Antibody variants against the molybdopterin synthase sulfur carrier subunit

The target was the molybdopterin synthase sulfur carrier subunit from Pseudomonadota: MLRVLFFGRIREELGCAHLSLEHDESTADLERLQQELVAANSEKWAQVLSADNIIRAVNQQVAQGNVALCDGDEVAFFPPVTGG

The starting antibody Fv, numbered sequentially along each chain, was: VH: QVQLQESGPGLVKPSQTLSLTCSFSGFSFTSPYIEVGWIRQPSGKGLEWLAYIYLRESTNYNPSLKSRLTISKDTSKNQVSLKITSVTAADTAVYFCARALNNAVDYWGQGTLVTVSS VL: DIQMTQSTSSLSASVGDRVTITCRASQRLDGDVAWYQQKPGKAVKLLIYYTSWLQSGVPSRFSGSGSGTDYTLTISSLQQEDFATYFCQQYTNNIWTFGQGTKLEIK

Predicted structure:
């Protein structure tokens, strides 16, 4: 199982603080996980999660680009930094 | 249109295994965070969650009942089944099939009464 | 082990009244609270999820609020069809725990 966390404005816009997903080929990396989340939900999820400046972390480490996921990993989505 | 229909034995003797089947239509297990599972309600009492199962057969059980519960699905038939071993009068209840989207139960079956009687 | 307590088991009200039903968690929650309506002979219906999000097809007179340990369901102007039993549910840790229910009756 993967655990997905949503923070700040993302959490409020999606109506979801966290969810659990099965870890398999369809969720084997960050890009596949995001595609699965978007495909299984409303267009609001596509709008919020497809923003270019969303911060992504795996096991509390900010991810650069696509990162492979292992069973038991925790993935977090943070809103963009707005400055000041 | 999402529909859930429970099927069960109606009457079960103590110490036997209770078997329940939920047949569903109007959706498929295509998303990894749809749960299908079981909730029961003894007469005049509250709701008690039993178990649920995910697309690829990952399961979650009520910890207080886990040793007696087995949930499974039949992919070809759009069915989810629950077995409860060693039943007693305390297992008499209406049993609901439930579909949840991220743990919020958005569709409930009508329920099926199961009576455990000697 | 998280318990959900609905301290009021039965509530009497009239059509047009504003009704509030409360639910208290035994520990702080992160907003993972849903509300359900149960009527005899009818399938249970989801009203609210994630504390305050209205389920599709549910009338706007229903609303939810709360944080920490205290959560509420409000019906702003009670209709004849709203007389039913209402349950809260917490789903933190992917474990589902329901309150005991509050029966809303015609006065």
């Amino acid at each position: 199982m993967l655990r997905v966390l949503f923070f700040g404005r993302i959490r409020e816009e999606l109506g979801c603080a966290h969810l659990s997903l099965e870890h398999d080929e369809s969720t084997a990396d960050l890009e596949r996980l995001q595609q699965e989340l978007v495909a299984a939900n409303s267009e609001k999820w596509a709008q919020v999660l497809s923003a270019d400046n969303i911060i992504r972390a795996v096991n509390q480490q900010v991810a650069q680009g696509n990162v492979a996921l292992c069973d038991g990993d925790e993935v977090a989505f943070f809103p963009p930094v707005t400055g000041g | 249109q999402v529909q859930l229909q429970e099927s069960g034995p109606g009457l079960v003797k103590p110490s036997q295994t209770l078997s329940l089947t939920c047949s569903f239509s109007g959706f498929s297990f295509t998303s990894p965070y749809i749960e299908v599972g079981w909730i029961r309600q003894p007469s005049g009492k509250g709701l008690e969650w039993l178990a649920y199962i995910y697309l690829r057969e990952s399961t979650n059980y009520n910890p207080s009942l886990k040793s007696r519960l087995t949930i499974s699905k039949d992919t070809s038939k759009n069915q989810v089944s629950l077995k409860i071993t060693s039943v007693t009068a305390a297992d008499t209840a209406v049993y609901f099939c439930a579909r949840a989207l991220n743990n919020a139960v958005d569709y409930w079956g009508q329920g099926t009464l199961v009576t455990v009687s000697s | 082990d998280i318990q959900m307590t609905q301290s009021t088991s039965s509530l009497s009200a009239s059509v047009g009244d504003r009704v509030t039903i409360t639910c208290r968690a035994s520990q702080r929650l992160d907003g993972d609270v849903a509300w359900y309506q149960q009527k005899p002979g009818k399938a249970v219906k989801l009203l609210i999820y994630y504390t305050s999000w209205l389920q599709s097809g549910v009338p706007s007179r229903f609303s939810g609020s709360g944080s920490g340990t205290d959560y509420t369901l409000t019906i702003s102007s009670l209709q004849q069809e709203d007389f039913a039993t209402y349950f809260c549910q917490q789903y933190t840790n992917n474990i589902w725990t329901f309150g005991q229910g509050t029966k809303l009756e015609i006065k």

All structures and outcomes here were computed by a prediction model, and real binding may differ.

The first candidate, heavy Tyr33Asp with light Asp30Asn, was a poorer predicted binder than the starting design. The tyrosine had rested against target Leu21, Leu37 and Ala40 and hydrogen-bonded to Asn41, while light Asp30 had formed a salt bridge with target Arg11. No reliable complex emerged, but placing a charge against those nonpolar side chains was a plausible cost.

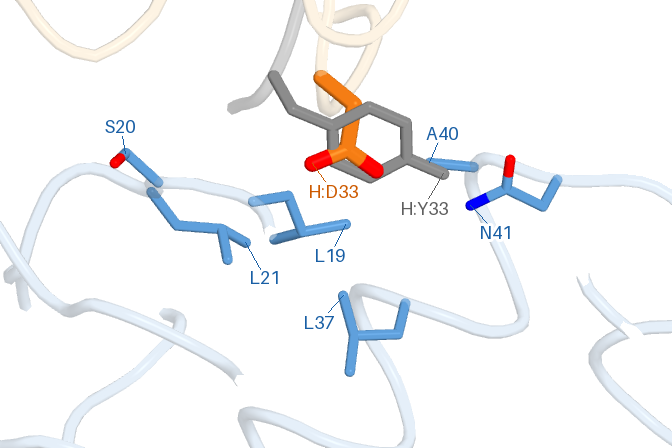
Heavy Tyr33Asp is overlaid on the earlier pose, with the old side chain gray, the new one orange, and target residues including Leu21, Leu37 and Asn41 blue. Throughout, dashed lines are the polar contacts of just the one model drawn; only those that persist from model to model count as bonds in the text.

Heavy Arg56Tyr with heavy Asn102Gln was predicted to diminish binding. The arginine had paired with target Asp24, and the asparagine had hydrogen-bonded to the backbone of target His18. The new contacts were uncertain, although tyrosine could not supply the positive charge and glutamine may have reached too far.

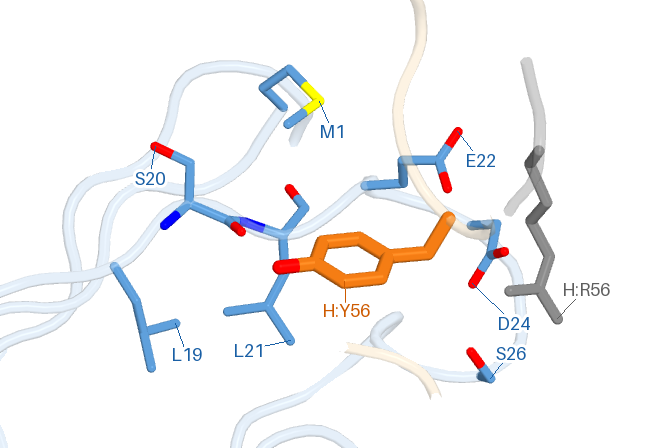
Heavy Arg56Tyr is overlaid on the earlier pose near target Glu22 and Asp24.

Combining heavy Ser31Arg and heavy Leu55Gly gave a poorer predicted binder. The serine had only grazed target Ala40, and the leucine had bonded to target Glu22 through its backbone. Glycine might have loosened that loop, but the model could not place the antibody reliably, leaving the cause open.

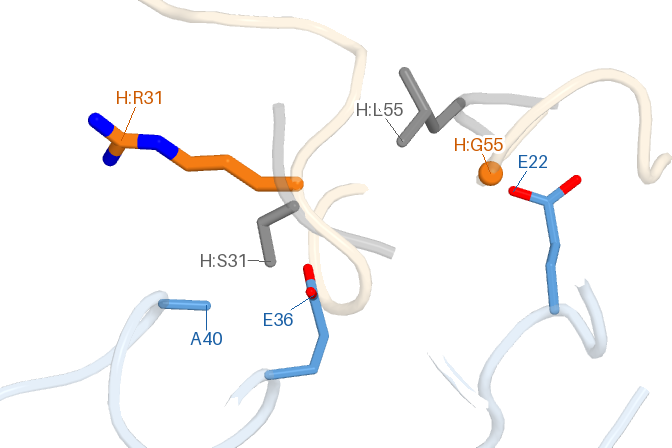
Heavy Ser31Arg and Leu55Gly are overlaid on the earlier pose near target Glu22 and Ala40.

A candidate carrying heavy Arg56Tyr and heavy Ser58Tyr was a poorer predicted binder. Both original residues had offered backbone hydrogen bonds to target Glu22, and the serine had added its hydroxyl. The geometry was unresolved, but bulky rings may have crowded this site, besides removing the salt bridge to target Asp24.

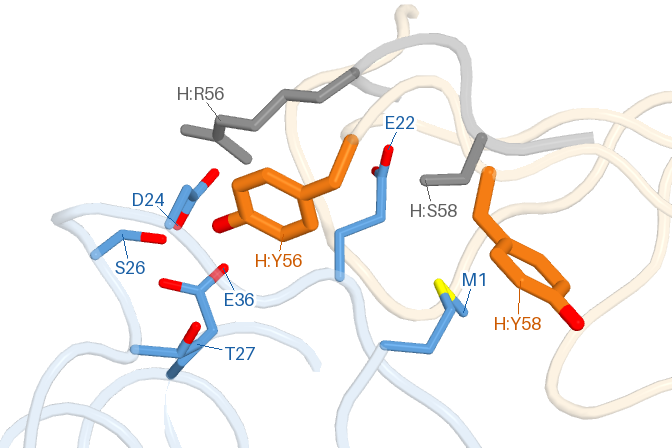
Heavy Arg56Tyr and Ser58Tyr are overlaid on the earlier pose near target Glu22 and Asp24.

Heavy Tyr33Glu with light Tyr50Asp was expected to diminish binding. The heavy tyrosine had covered the patch around target Leu21, and the light one had lain against target Arg11, Gly15 and Ala17. No dependable pose was found, and the strongly hydrated carboxylates were probably poor substitutes for these packing surfaces.

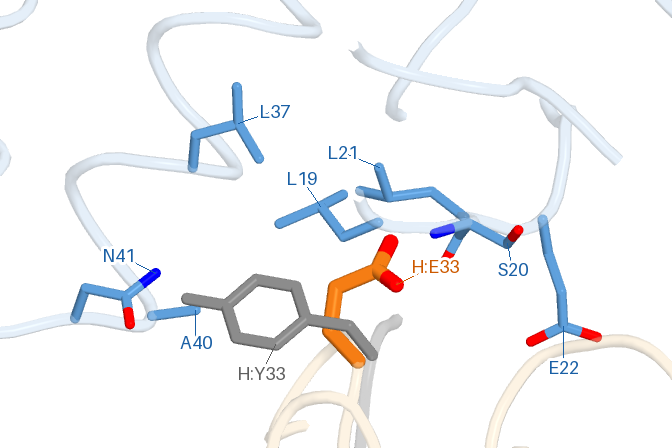
Heavy Tyr33Glu is overlaid on the earlier pose near target Leu21, Leu37 and Ala40.

Pairing heavy Leu55Ile with heavy Ser58Asp produced a poorer predicted binder. Both positions had hydrogen-bonded to target Glu22. Repulsion between that glutamate and the new aspartate was a reasonable explanation, though the modelled complex was too uncertain to confirm it.

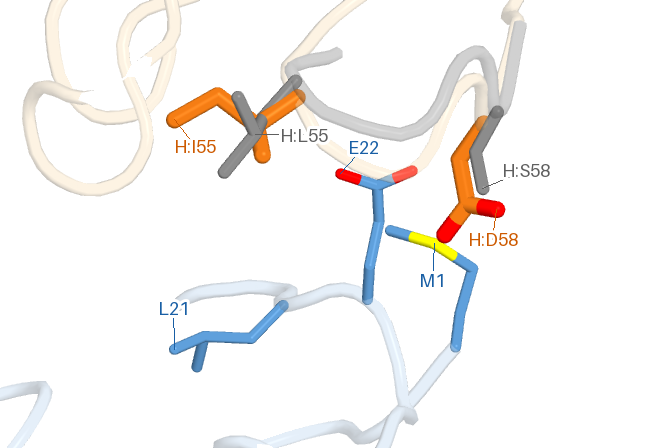
Heavy Leu55Ile and Ser58Asp are overlaid on the earlier pose near target Met1 and Glu22.

Heavy Tyr33His and light Tyr50Arg together were predicted to diminish binding. Histidine offered a smaller, more polar ring to the target's Leu21 patch, and arginine brought positive charge to a position that had touched target Arg11. Either could have hurt, but the new contacts could not be established.

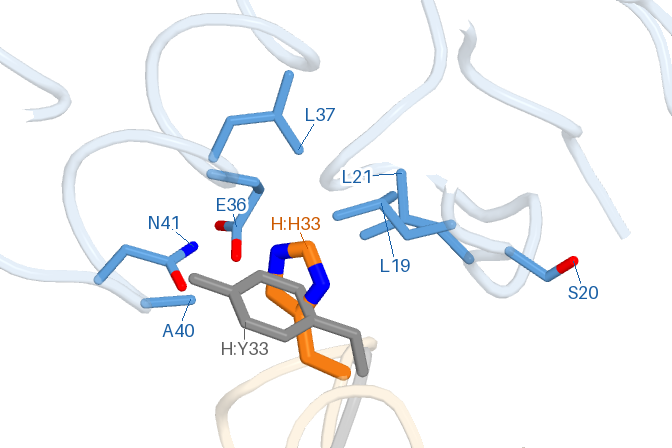
Heavy Tyr33His is shown with target Leu21, Leu37, Ala40 and Asn41.

Heavy Pro32Met with heavy Glu57Gly gave a better predicted binder, which became the best design so far. Methionine kept the proline's contact with target Glu36 and exchanged Leu21 for Thr27. Glycine preserved the backbone hydrogen bond to target Glu22 while removing a nearby negative charge, which may have eased repulsion. Elsewhere, light Trp53 left target Glu13 and gained contact with Arg11, Cys16 and Ala17. Neither mutation could be credited alone, and both were carried forward.

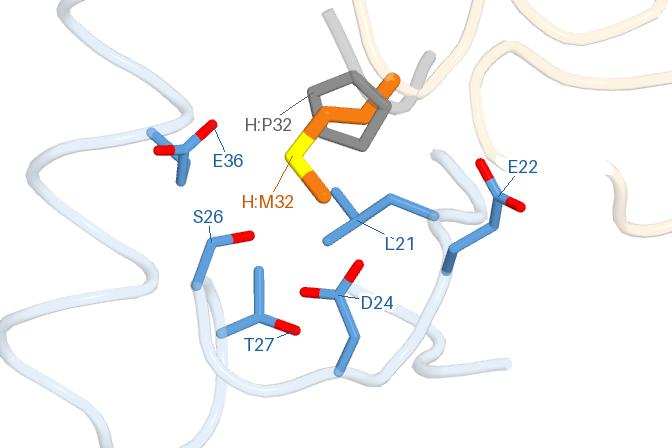
Heavy Pro32Met is shown with target Leu21, Thr27 and Glu36.

On that background, heavy Arg56Gln with heavy Ser58Gly was predicted to diminish binding greatly. The arginine had paired with target Asp24 and hydrogen-bonded to Ser26, while the serine's hydroxyl had held target Glu22. No trustworthy pose resulted, probably because both the charge and the hydroxyl serving this acidic stretch were gone.

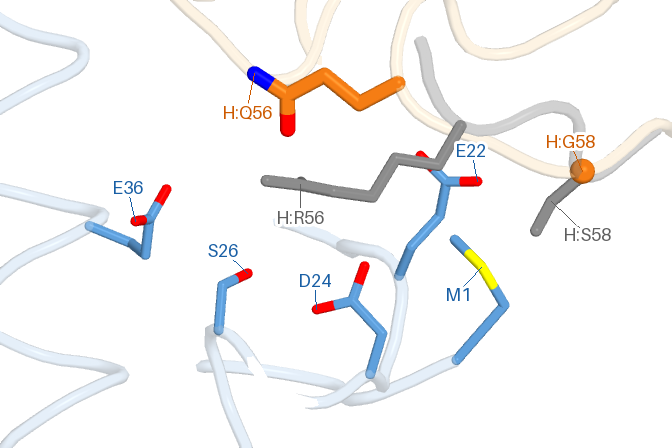
Heavy Arg56Gln and Ser58Gly are overlaid on the earlier pose near target Glu22, Asp24 and Ser26.

The candidate with heavy Met32Ser and light Tyr91Asn was a far better predicted binder. Where methionine had simply leaned on target Thr27 and Glu36, serine touched Leu21, hydrogen-bonded to Ser26 and Glu36, and bonded backbone to backbone with Glu22. Light Tyr91 had lacked a steady partner, whereas asparagine hydrogen-bonded to target His18. Heavy Tyr33 also regained contact with target Leu37, although heavy Asn102 let go of target His18 and Leu19. The smaller polar side chains may jointly have allowed a closer fit, and this became the best design so far.

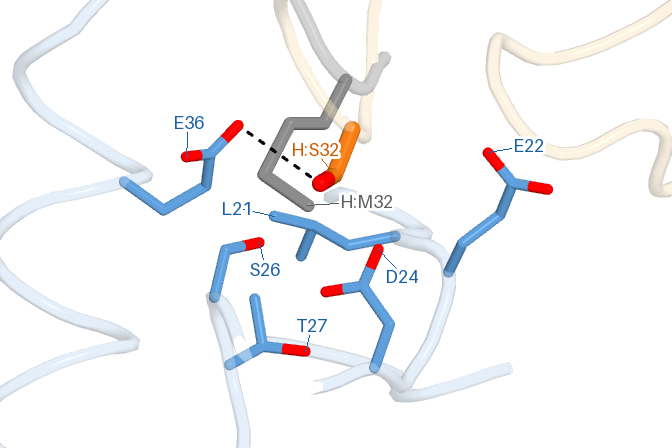
Heavy Met32Ser is shown with target Leu21, Glu22, Ser26 and Glu36.

Adding heavy Ser58Lys and light Asp32Asn made a far poorer predicted binder. Lysine kept the backbone bond to target Glu22 but lost the one made by the hydroxyl. Asparagine still bonded to target His18 but gave up Ala17, and both heavy Asn103 and light Asn91 lost hydrogen bonds to that histidine. Even a similarly shaped replacement may thus have unsettled its neighbours.

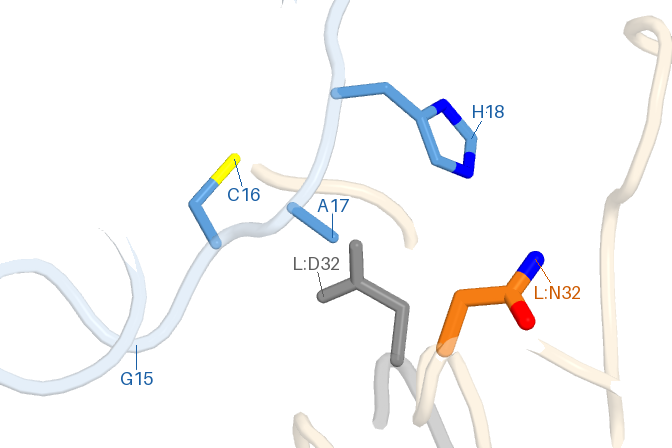
Light Asp32Asn is shown with target Ala17 and His18.

Heavy Tyr33Gly with heavy Asn102Ser was predicted to diminish binding sharply. The tyrosine had spanned target Leu19, Leu21, Leu37, Ala40 and Asn41, whereas glycine scarcely reached Leu21. Heavy position 102 lost its hydrogen bond to target Asn41, and heavy Ser32 lost its hold on target Leu21, Glu22 and Ser26. Leaving the nonpolar patch uncovered probably contributed.

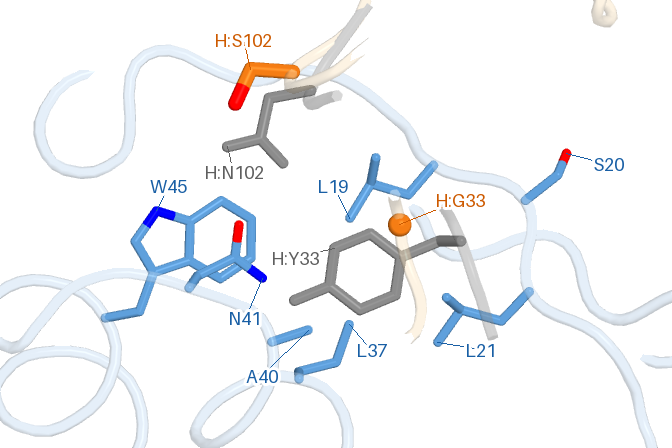
Heavy Tyr33Gly and Asn102Ser are shown with target Leu19, Leu21 and Asn41.

Light Asp30Gln and light Asn91Ser yielded a much poorer predicted binder. Both replaced residues had hydrogen-bonded to target His18. The antibody's placement was uncertain, but lengthening one side chain and shortening the other may have put their polar groups out of position.

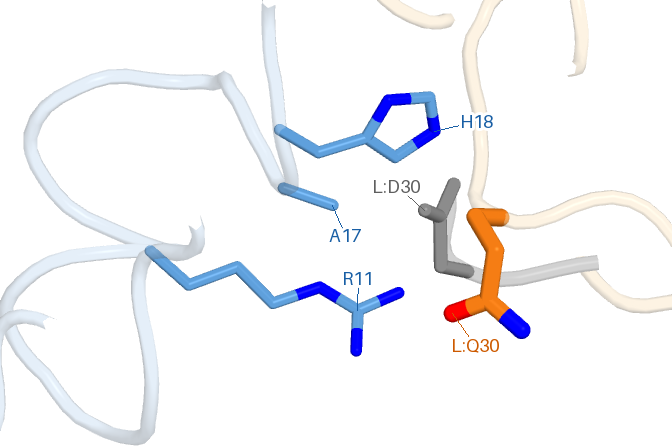
Light Asp30Gln is shown with target Arg11, Ala17 and His18.

With light Asp30Gly and light Asp32Glu, binding was predicted to diminish greatly. Glycine made a backbone bond to target Arg11 but abandoned Ala17 and His18. Glutamate still engaged both of those residues, yet light Asn91 lost its side-chain bond to the histidine and heavy Asn103 no longer packed against it. Keeping the charge at light position 32 was apparently not enough to preserve this network.

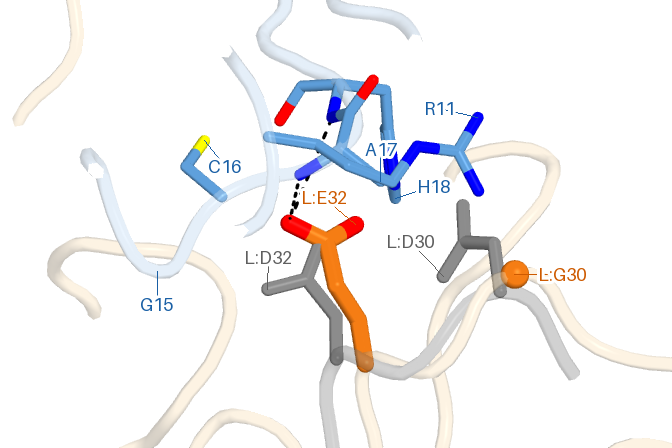
Light Asp30Gly and Asp32Glu are shown with target Arg11, Ala17 and His18.

Heavy Leu55Tyr with light Asp32Pro was a far poorer predicted binder. The leucine's backbone had bonded to target Glu22, and the aspartate to target Ala17 and His18. The model settled on no clear arrangement, but proline lacked the aspartate's hydrogen-bonding side chain and may also have distorted the loop.

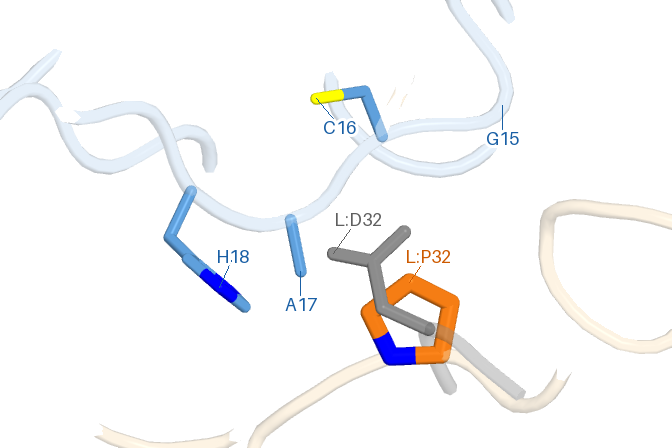
Light Asp32Pro is overlaid on the earlier pose near target Ala17 and His18.

Heavy Tyr33Ile with light Asn94Asp was predicted to boost binding, giving a new best design so far. Isoleucine kept nonpolar contact with target Leu21 and Ala40 without the tyrosine's hydrogen bonds, and heavy Ser32 lost contacts with target Leu21, Glu22 and Ser26. Aspartate retained the hydrogen bond to target Ser20 and added a salt bridge to Arg3. That charge pair may have outweighed the losses, though the mutations were not tested separately.

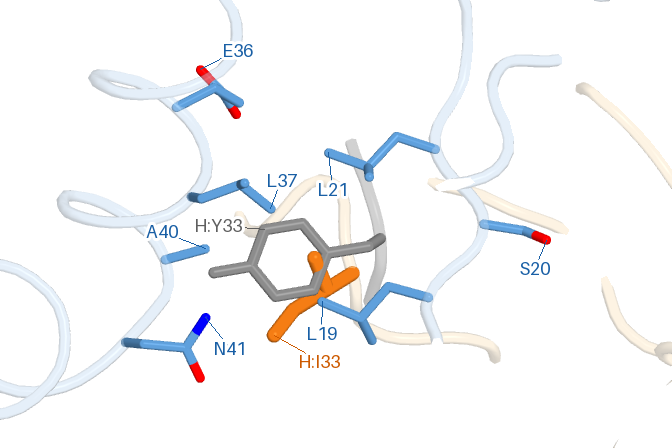
Heavy Tyr33Ile is shown with target Leu21, Leu37 and Ala40.

Against that design, heavy Leu55Tyr with light Asp32Asn gave a poorer predicted binder. Tyrosine only brushed target Glu22, losing the leucine's backbone hydrogen bond. Asparagine kept some bonds to target Ala17 and His18 but lost the packing on the former and the bond to the latter's backbone. Light Asp30 also released target Arg11. Both polar sites appeared to have loosened, and neither mutation was kept.

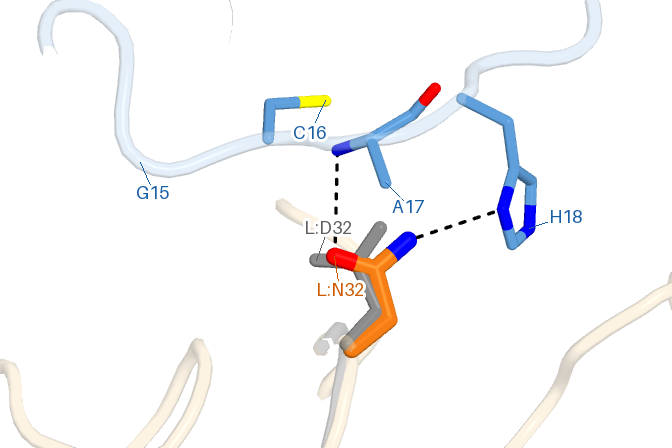
Light Asp32Asn is shown with target Cys16, Ala17 and His18.

The best design overall, a far better predicted binder than the start, carried heavy Pro32Ser, Tyr33Ile and Glu57Gly with light Tyr91Asn and Asn94Asp: VH: QVQLQESGPGLVKPSQTLSLTCSFSGFSFTSSIIEVGWIRQPSGKGLEWLAYIYLRGSTNYNPSLKSRLTISKDTSKNQVSLKITSVTAADTAVYFCARALNNAVDYWGQGTLVTVSS VL: DIQMTQSTSSLSASVGDRVTITCRASQRLDGDVAWYQQKPGKAVKLLIYYTSWLQSGVPSRFSGSGSGTDYTLTISSLQQEDFATYFCQQNTNDIWTFGQGTKLEIK

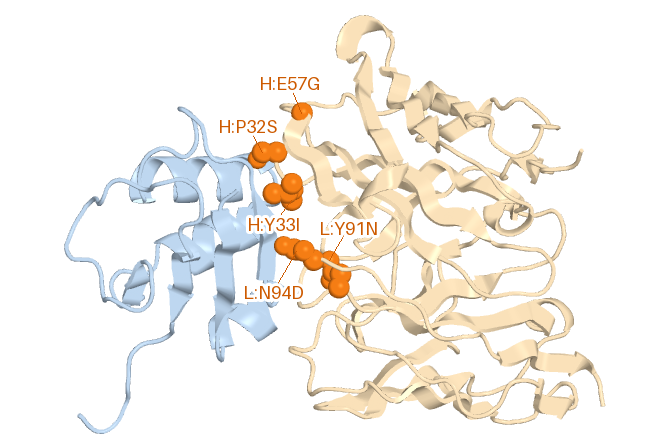
The whole final complex shows the target in pale blue, the antibody in pale orange, and side chains that differ from the start as orange spheres.

Against this target, the predictions favored polar anchors on either side of a nonpolar contact. At target Glu22, they favored backbone hydrogen bonds from heavy residues 55 to 58, with a small hydroxyl at heavy 58, glycine at heavy 57, and a positive side chain at heavy 56 to meet target Asp24. Around target Ala17 and His18, they favored short hydrogen-bonding side chains: light Asp30, Asp32 and Asn91, and heavy Asn103. Target Leu21 and Ala40 were best served by hydrophobic bulk at heavy 33, which did not have to be aromatic. Heavy Ser32 at target Glu36, light Asp94 at target Arg3, and the rings of light Tyr50 and Trp53 around target Gly15 rounded out the preferred surface.

Because the mutations came in pairs, these single-position preferences remained inferences. The predictions disfavored candidates with acids, histidine or glycine at heavy 33, a charge at light 50, or replacements for heavy Leu55, Arg56 or Ser58. They also disfavored those that altered the short polar side chains around target His18, even conservatively.